# Shaping a nanobody against an NlpC/P60 domain protein

Target, an NlpC/P60 domain-containing protein from unclassified Gammaproteobacteria: MRMRDSAGLAGILTTLLLAAGCADTPARDPRGHGASVPEPALRAPIADLALAMVGVPYRYGGSDPDEGFDCSGLVYYTYTSNGYAVPRTSRAQFAVARPIPLAEAAAGDLVFFKDEAKLSHVGIYLGDGRFVHAPSSGGTVRVAKLDAPYYQEHLVAVGRLLP

Starting nanobody, numbered sequentially along the chain: QVQLQESGGGLVQAGGSLRLSCAASGTTSGYIYTGWYRQAPGKQREWVAGIFNTGRILYADFVKGRFTISRDNAKNTVFLQMNSLKPEDTAVYYCNRISRSSGSGDPPWGKGTQVTVSS

All structures and binding changes described here were computed from predicted interfaces, and none was measured.

## The binder loops at target D48, L51 and A52

The first mutant was L58N/I98D. Binder L58, in CDR2, grazed target L49, M53 and Y77, while I98, in CDR3, packed against target L51. Compared with the starting design, the mutant was probably a much weaker binder, and no reliable pose emerged. Putting a carboxylate against a leucine may have been costly, although both swaps removed hydrophobic side chains and neither could be blamed alone. The starting design remained the incumbent.

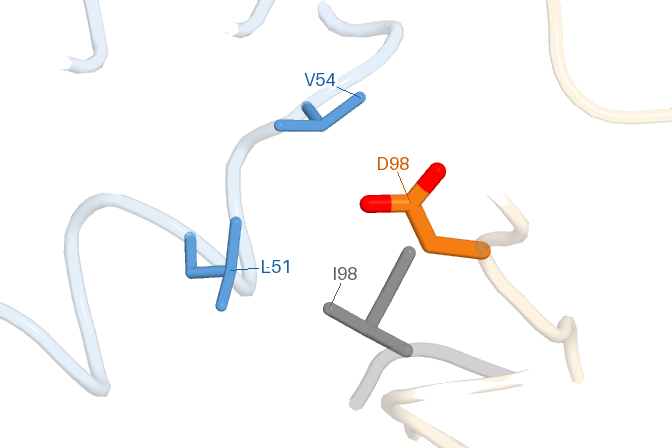
I98D beside target L51 and V54, with the old side chain gray, the new one orange and target residues blue. Dashes in these pictures mark polar contacts in a single prediction; some don't hold up in repeat predictions, and the text doesn't count them.

R100V/G105S altered CDR3, where R100 formed a salt bridge with target D48 and a backbone hydrogen bond to target R130, and G105 paired backbone to backbone with target V143. With these swaps, predicted binding appeared greatly diminished, and the model could not place the binder with confidence. Valine cannot form a salt bridge, and serine may have restricted a backbone shape available to glycine.

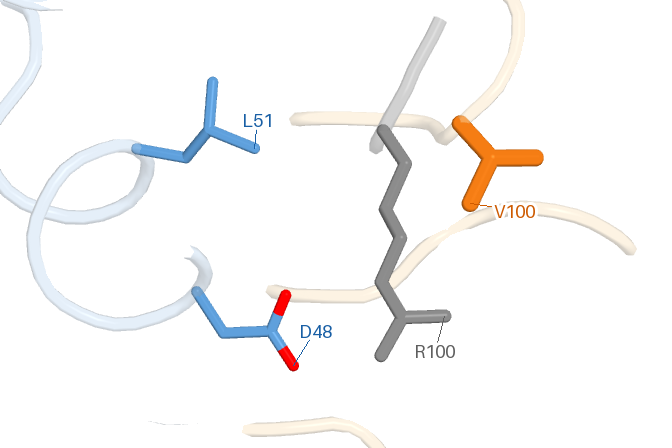
R100V, laid onto the earlier design's pose, with target D48 and L51.

Y33L replaced the CDR1 tyrosine that rested on target A52. The nanobody was predicted to bind far less readily, again without a dependable pose. Alanine's small side chain leaves room for a broad ring to lie against a helix, and leucine presumably could not cover that surface in the same way.

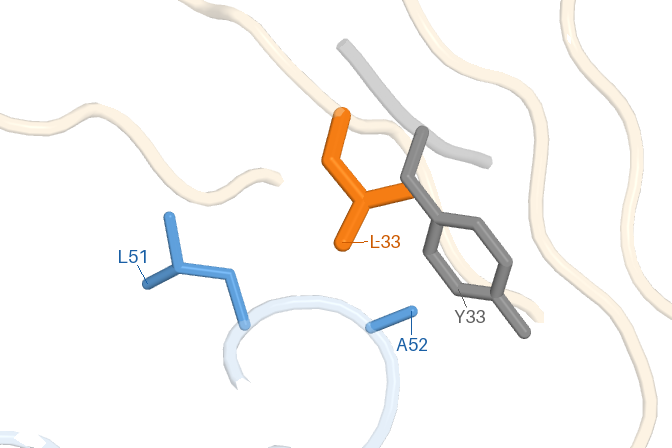
Y33L with target L51 and A52.

In T54D/G103D, the binder's T54 had no steady contact with the target, and G103 only brushed target V143. Against the incumbent, this mutant was probably the stronger binder, and it became the new incumbent. D54 still made no lasting contact, while D103 lightly touched target V143 and K145. An acid near that lysine could have supplied some attraction, but the contacts were too faint to explain the gain or assign it to either swap.

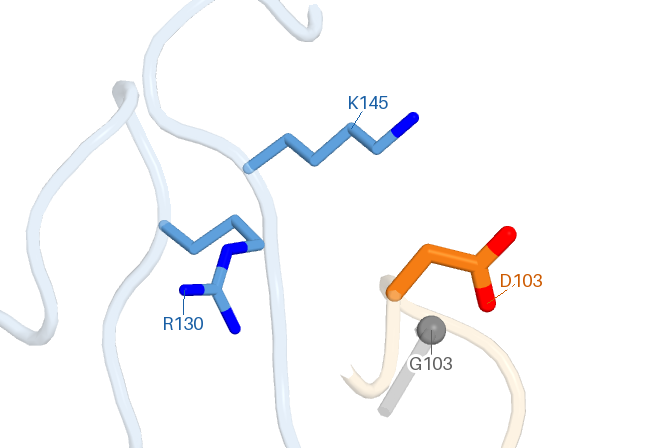
G103D with target R130 and K145.

F52V changed the CDR2 phenylalanine that lay across target D48, L49 and A52. In its presence, modelled binding appeared sharply reduced, and no convincing complex was found. Valine is also hydrophobic, but it was probably too short to span the stretch of helix that the ring had covered.

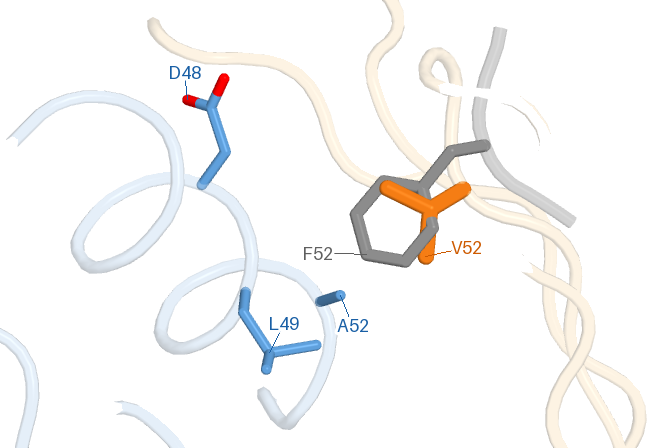
F52V with target D48, L49 and A52.

## CDR3 between the target's helix and strands

I98M returned to a binder residue that now packed on both target L51 and V54. The mutant was expected to bind less readily than the incumbent. Methionine kept both contacts, and binder S104 began to pack on target V143, so the contacts alone did not explain the decline. A long, flexible side chain may have fitted less well than a compact, branched one.

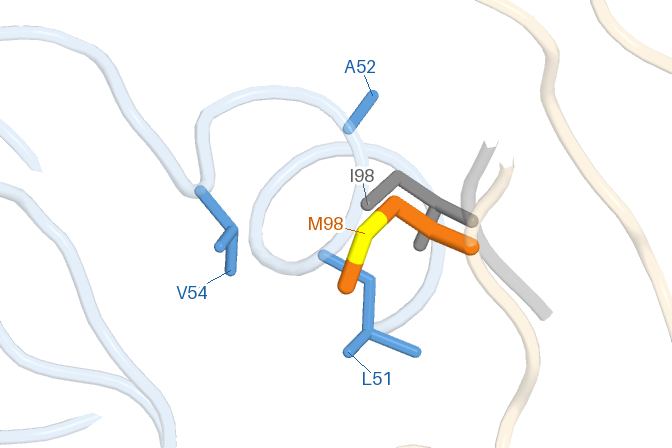
I98M with target L51, A52 and V54.

I98V/S101T/S102D combined another swap at that site with changes farther along the loop, where S101 skimmed target R130 and S102 made a backbone hydrogen bond to it. The mutant was probably a stronger binder than the incumbent and took its place. All three new residues kept their predecessors' contacts. Elsewhere, binder Y37 gained packing on target V56, N96 a hydrogen bond to the backbone of target V54, and R100 packing on target L51, while F52 lost its packing on target D48. The binder seemed to have settled differently, though this mutant could not show which swap was responsible.

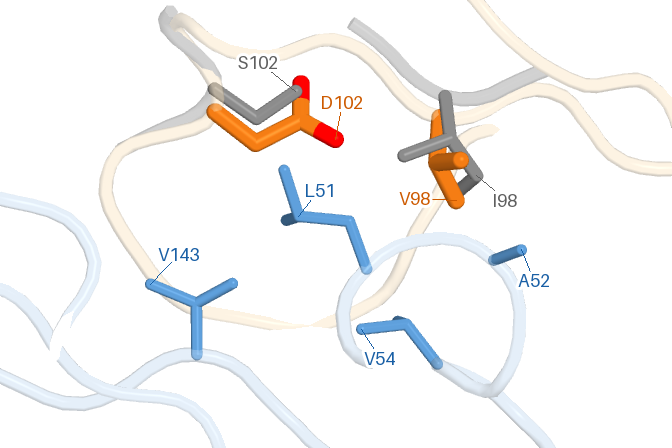
I98V and S102D with target L51, A52, V54 and V143.

Next came S99D/R100T/D103Y. Binder S99 barely reached target L51, R100 engaged target D48, L51 and R130, and D103 by now packed against target K145 in a salt bridge. With these swaps, computed binding appeared severely weakened, and the pose became uncertain. The mutant had given up the charged partners of both D48 and K145, a plausible cause, though the added acid at position 99 might also have contributed.

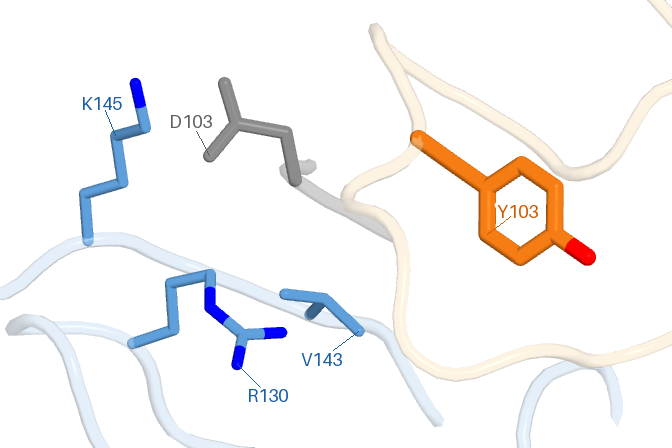
D103Y, laid onto the earlier design's pose, with target R130, V143 and K145.

V98I restored the original isoleucine where valine packed on target L51 and V54. The nanobody was now predicted to bind less readily, so valine stayed. Isoleucine touched the same residues, but binder Y37 lost its packing on target V56, and N96 its bond to target V54. This single reversal showed that valine itself helped, perhaps because one carbon fewer let the neighboring binder surface sit closer.

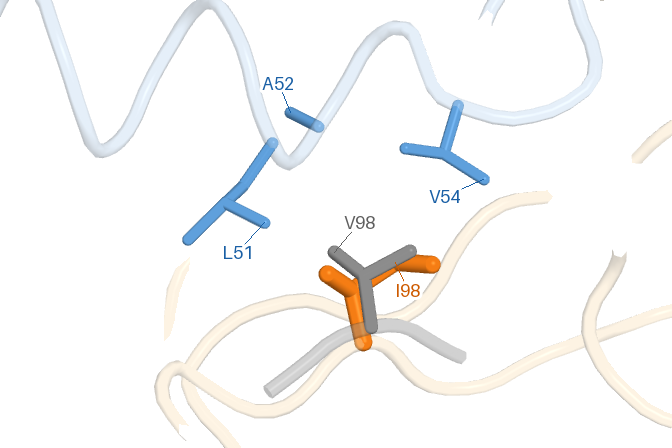
V98I with target L51, A52 and V54.

## Across the binding face, from target A52 to K145

Y33V/L58I/D103S involved all three binder loops. Y33 lay on target A52, L58 lightly met target L49, M53 and Y77, and D103 paired with target K145. Relative to the incumbent, the mutant was probably a far weaker binder. V33 still packed on A52 and I58 remained peripheral, but S103 merely brushed target V143. Binder Y37, N96 and R100 also lost their recently gained contacts, while W47 and F52 added packing. Losing the salt bridge, the aromatic ring or both was the likeliest explanation.

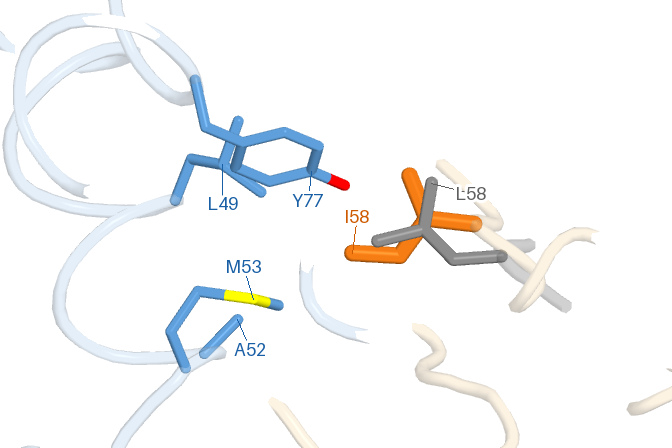
L58I with target L49, A52, M53 and Y77.

V98I/D102P/D103G altered the valine on target L51 and V54, the residue whose backbone bonded to target R130, and the partner of target K145. Predicted binding appeared much diminished. P102 kept the backbone bond and added packing on target L51 and V143, but G103 lost K145, and the contacts of binder Y37 with target V56 and N96 with target V54 disappeared again. Since V98I had been unfavorable alone and a salt bridge had gone too, proline's own effect remained unknown.

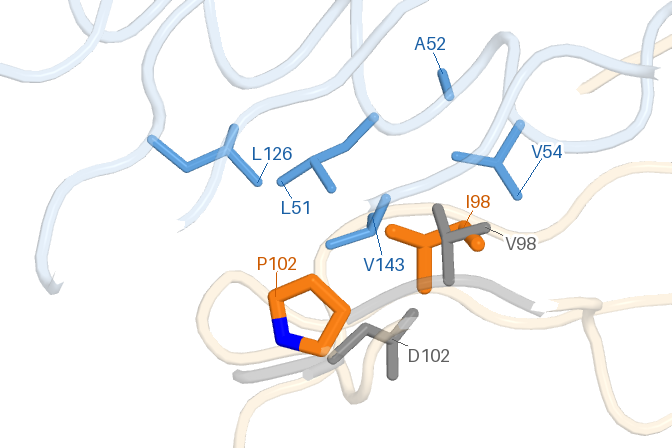
D102P and V98I with target L51, A52, V54, L126 and V143.

In Y33S/S99Q/S104R, the tyrosine on target A52 was swapped along with two serines that grazed target L51 and V143. The resulting nanobody was expected to bind far less readily. S33 scarcely reached A52, and Q99 and R104 made no firmer contact than the serines had. Other contacts shifted, with binder V98 leaving target V54 and W47 meeting target M53. The missing ring was a reasonable suspect, given the result of Y33L, but was not isolated here.

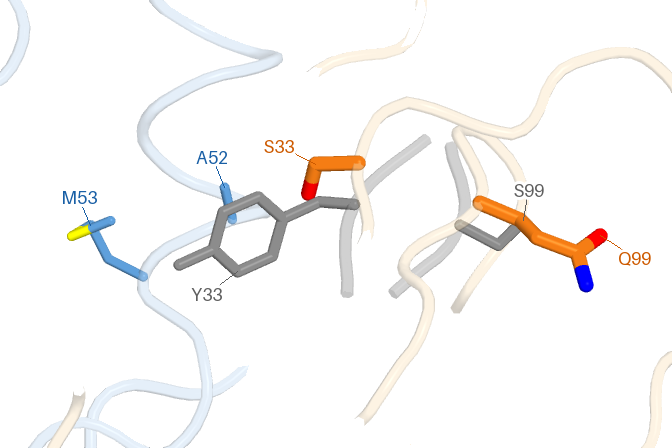
Y33S and S99Q with target A52 and M53.

V98M again varied the residue on target L51 and V54. Set against the incumbent, this mutant was probably much the weaker binder. Methionine retained both contacts, yet binder Y37 lost its packing on target V56, N96 its bond to target V54, and R100 its packing on target L51. New contacts from Y37 and F52 did not compensate. As with isoleucine, the larger side chain seemed to disturb the seating of its neighbors.

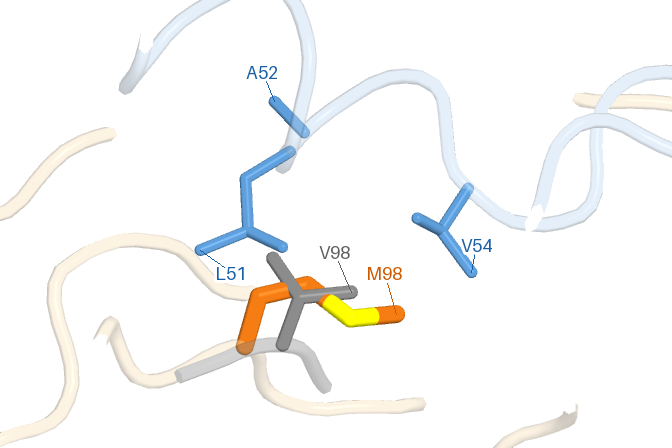
V98M with target L51, A52 and V54.

F52I/R56Y/N96Q changed the ring on target L49 and A52, an arginine that now only skirted target S81 and N82, and the asparagine bonded to the backbone of target V54. With these swaps, modelled binding appeared greatly reduced, and no trustworthy pose was obtained. The result echoed F52V, suggesting that a branched aliphatic residue could not replace the ring, although the other swaps may have added to the loss.

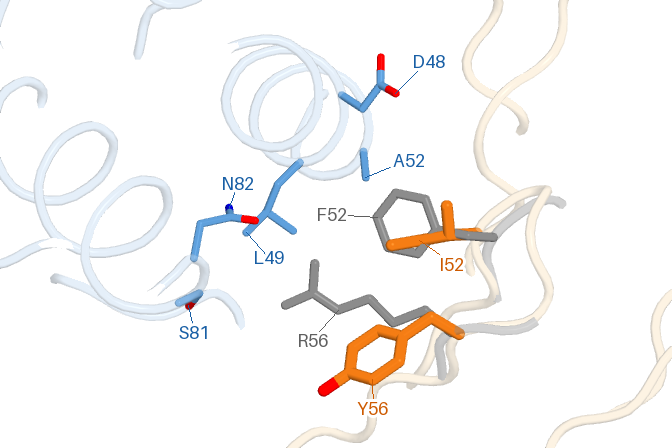
R56Y and F52I, laid onto the earlier design's pose, with target D48, L49, A52, S81 and N82.

## CDR3 around target V54, R130 and V143

D102L replaced an aspartate whose contact was a backbone hydrogen bond to target R130. The nanobody was predicted to bind more readily, and this mutant became the incumbent. Leucine kept that bond and packed on target V54 and V143. Binder N96 and V98 lost their contacts with V54, and R100 its packing on target L51, so these were evidently dispensable. A backbone bond leaves the side chain free to vary, and leucine probably profited by covering hydrophobic surface that aspartate had left unused.

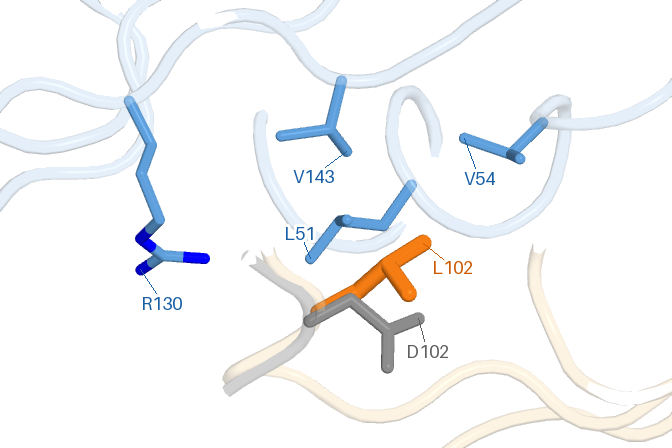
D102L with target L51, V54, R130 and V143.

R100D/D103E altered the binder's salt bridges to target D48 and K145. Beside the incumbent, the mutant was probably a far weaker binder, and its placement could not be resolved. D103E preserved the charge while lengthening the side chain, whereas R100D set an acid opposite an acid. Repulsion from D48 was therefore the more likely cause, though neither swap was tested alone.

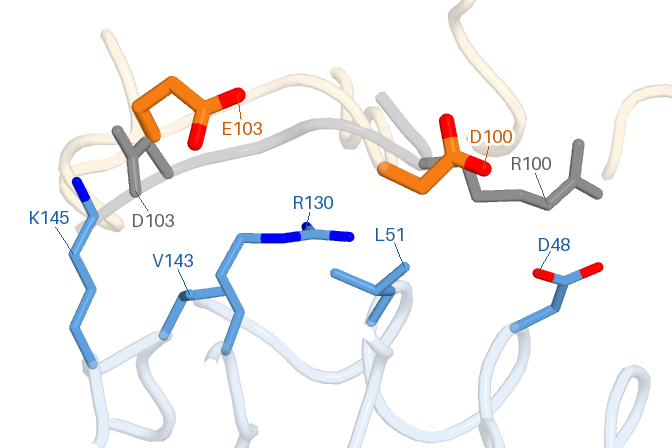
R100D and D103E, laid onto the earlier design's pose, with target D48, L51, R130, V143 and K145.

In V98K/S99G/L102I, binder V98 had packed on target L51, S99 had grazed it, and L102 had engaged target V54, V143 and R130. Computed binding appeared strongly diminished. K98 packed on L51 and V54 and bonded to the V54 backbone, while G99 remained marginal. I102 lost leucine's packing and backbone bond, only brushing R130, and binder D103 stopped packing on target K145. Isoleucine's branching near the backbone may have spoiled the fit, but the long, charged lysine or a more flexible loop could also have been responsible.

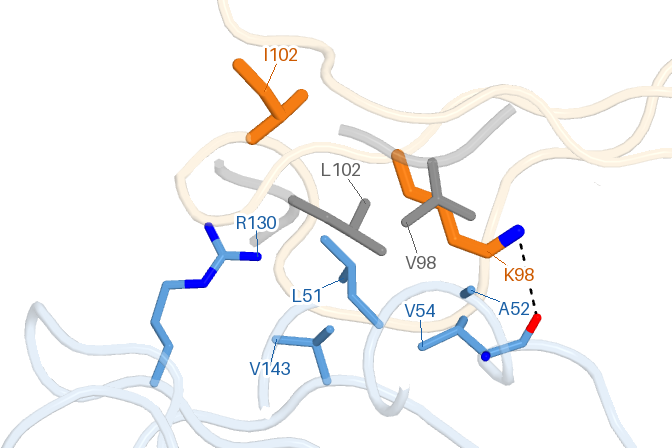
V98K and L102I with target L51, A52, V54, R130 and V143.

## What the target asks of a binder

The best design carried T54D/I98V/S101T/S102L/G103D. It had a confidently modelled interface and was predicted to bind far better than the starting nanobody.

Final sequence: QVQLQESGGGLVQAGGSLRLSCAASGTTSGYIYTGWYRQAPGKQREWVAGIFNDGRILYADFVKGRFTISRDNAKNTVFLQMNSLKPEDTAVYYCNRVSRTLDSGDPPWGKGTQVTVSS

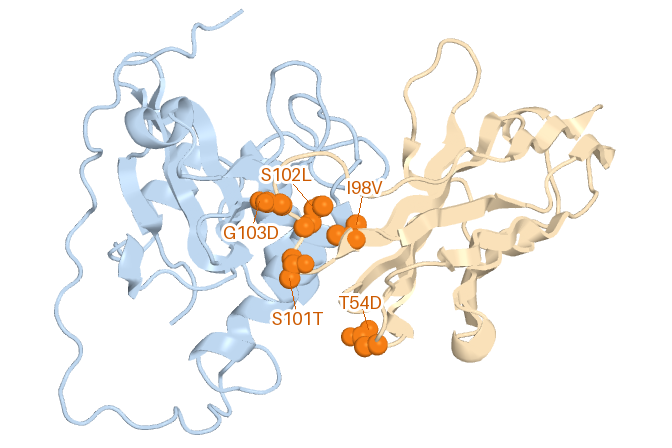
The final complex, with the target pale blue, the binder pale orange and side chains that differ from the start shown as orange spheres.

The predictions favored aromatic rings at binder positions 33 and 52, lying on the target helix around A52, and a small valine at 98 against target L51. They favored leucine at 102, covering target V54 and V143 while its backbone bonded to R130. The preferred designs also kept opposite charges paired, binder R100 with target D48 and D103 with target K145, although those positions were only changed alongside others. Binder I32 and P107 added packing, as did framework Y37, Q44 and W47 along the target loop from V54 to P57, but none was varied.

The predictions disfavored replacing either ring with a smaller side chain, enlarging residue 98 or giving it a charge, and giving up either salt bridge. They favored a close fit over mere contact, since several mutants touched the same target residues as the incumbent and were still expected to bind more weakly.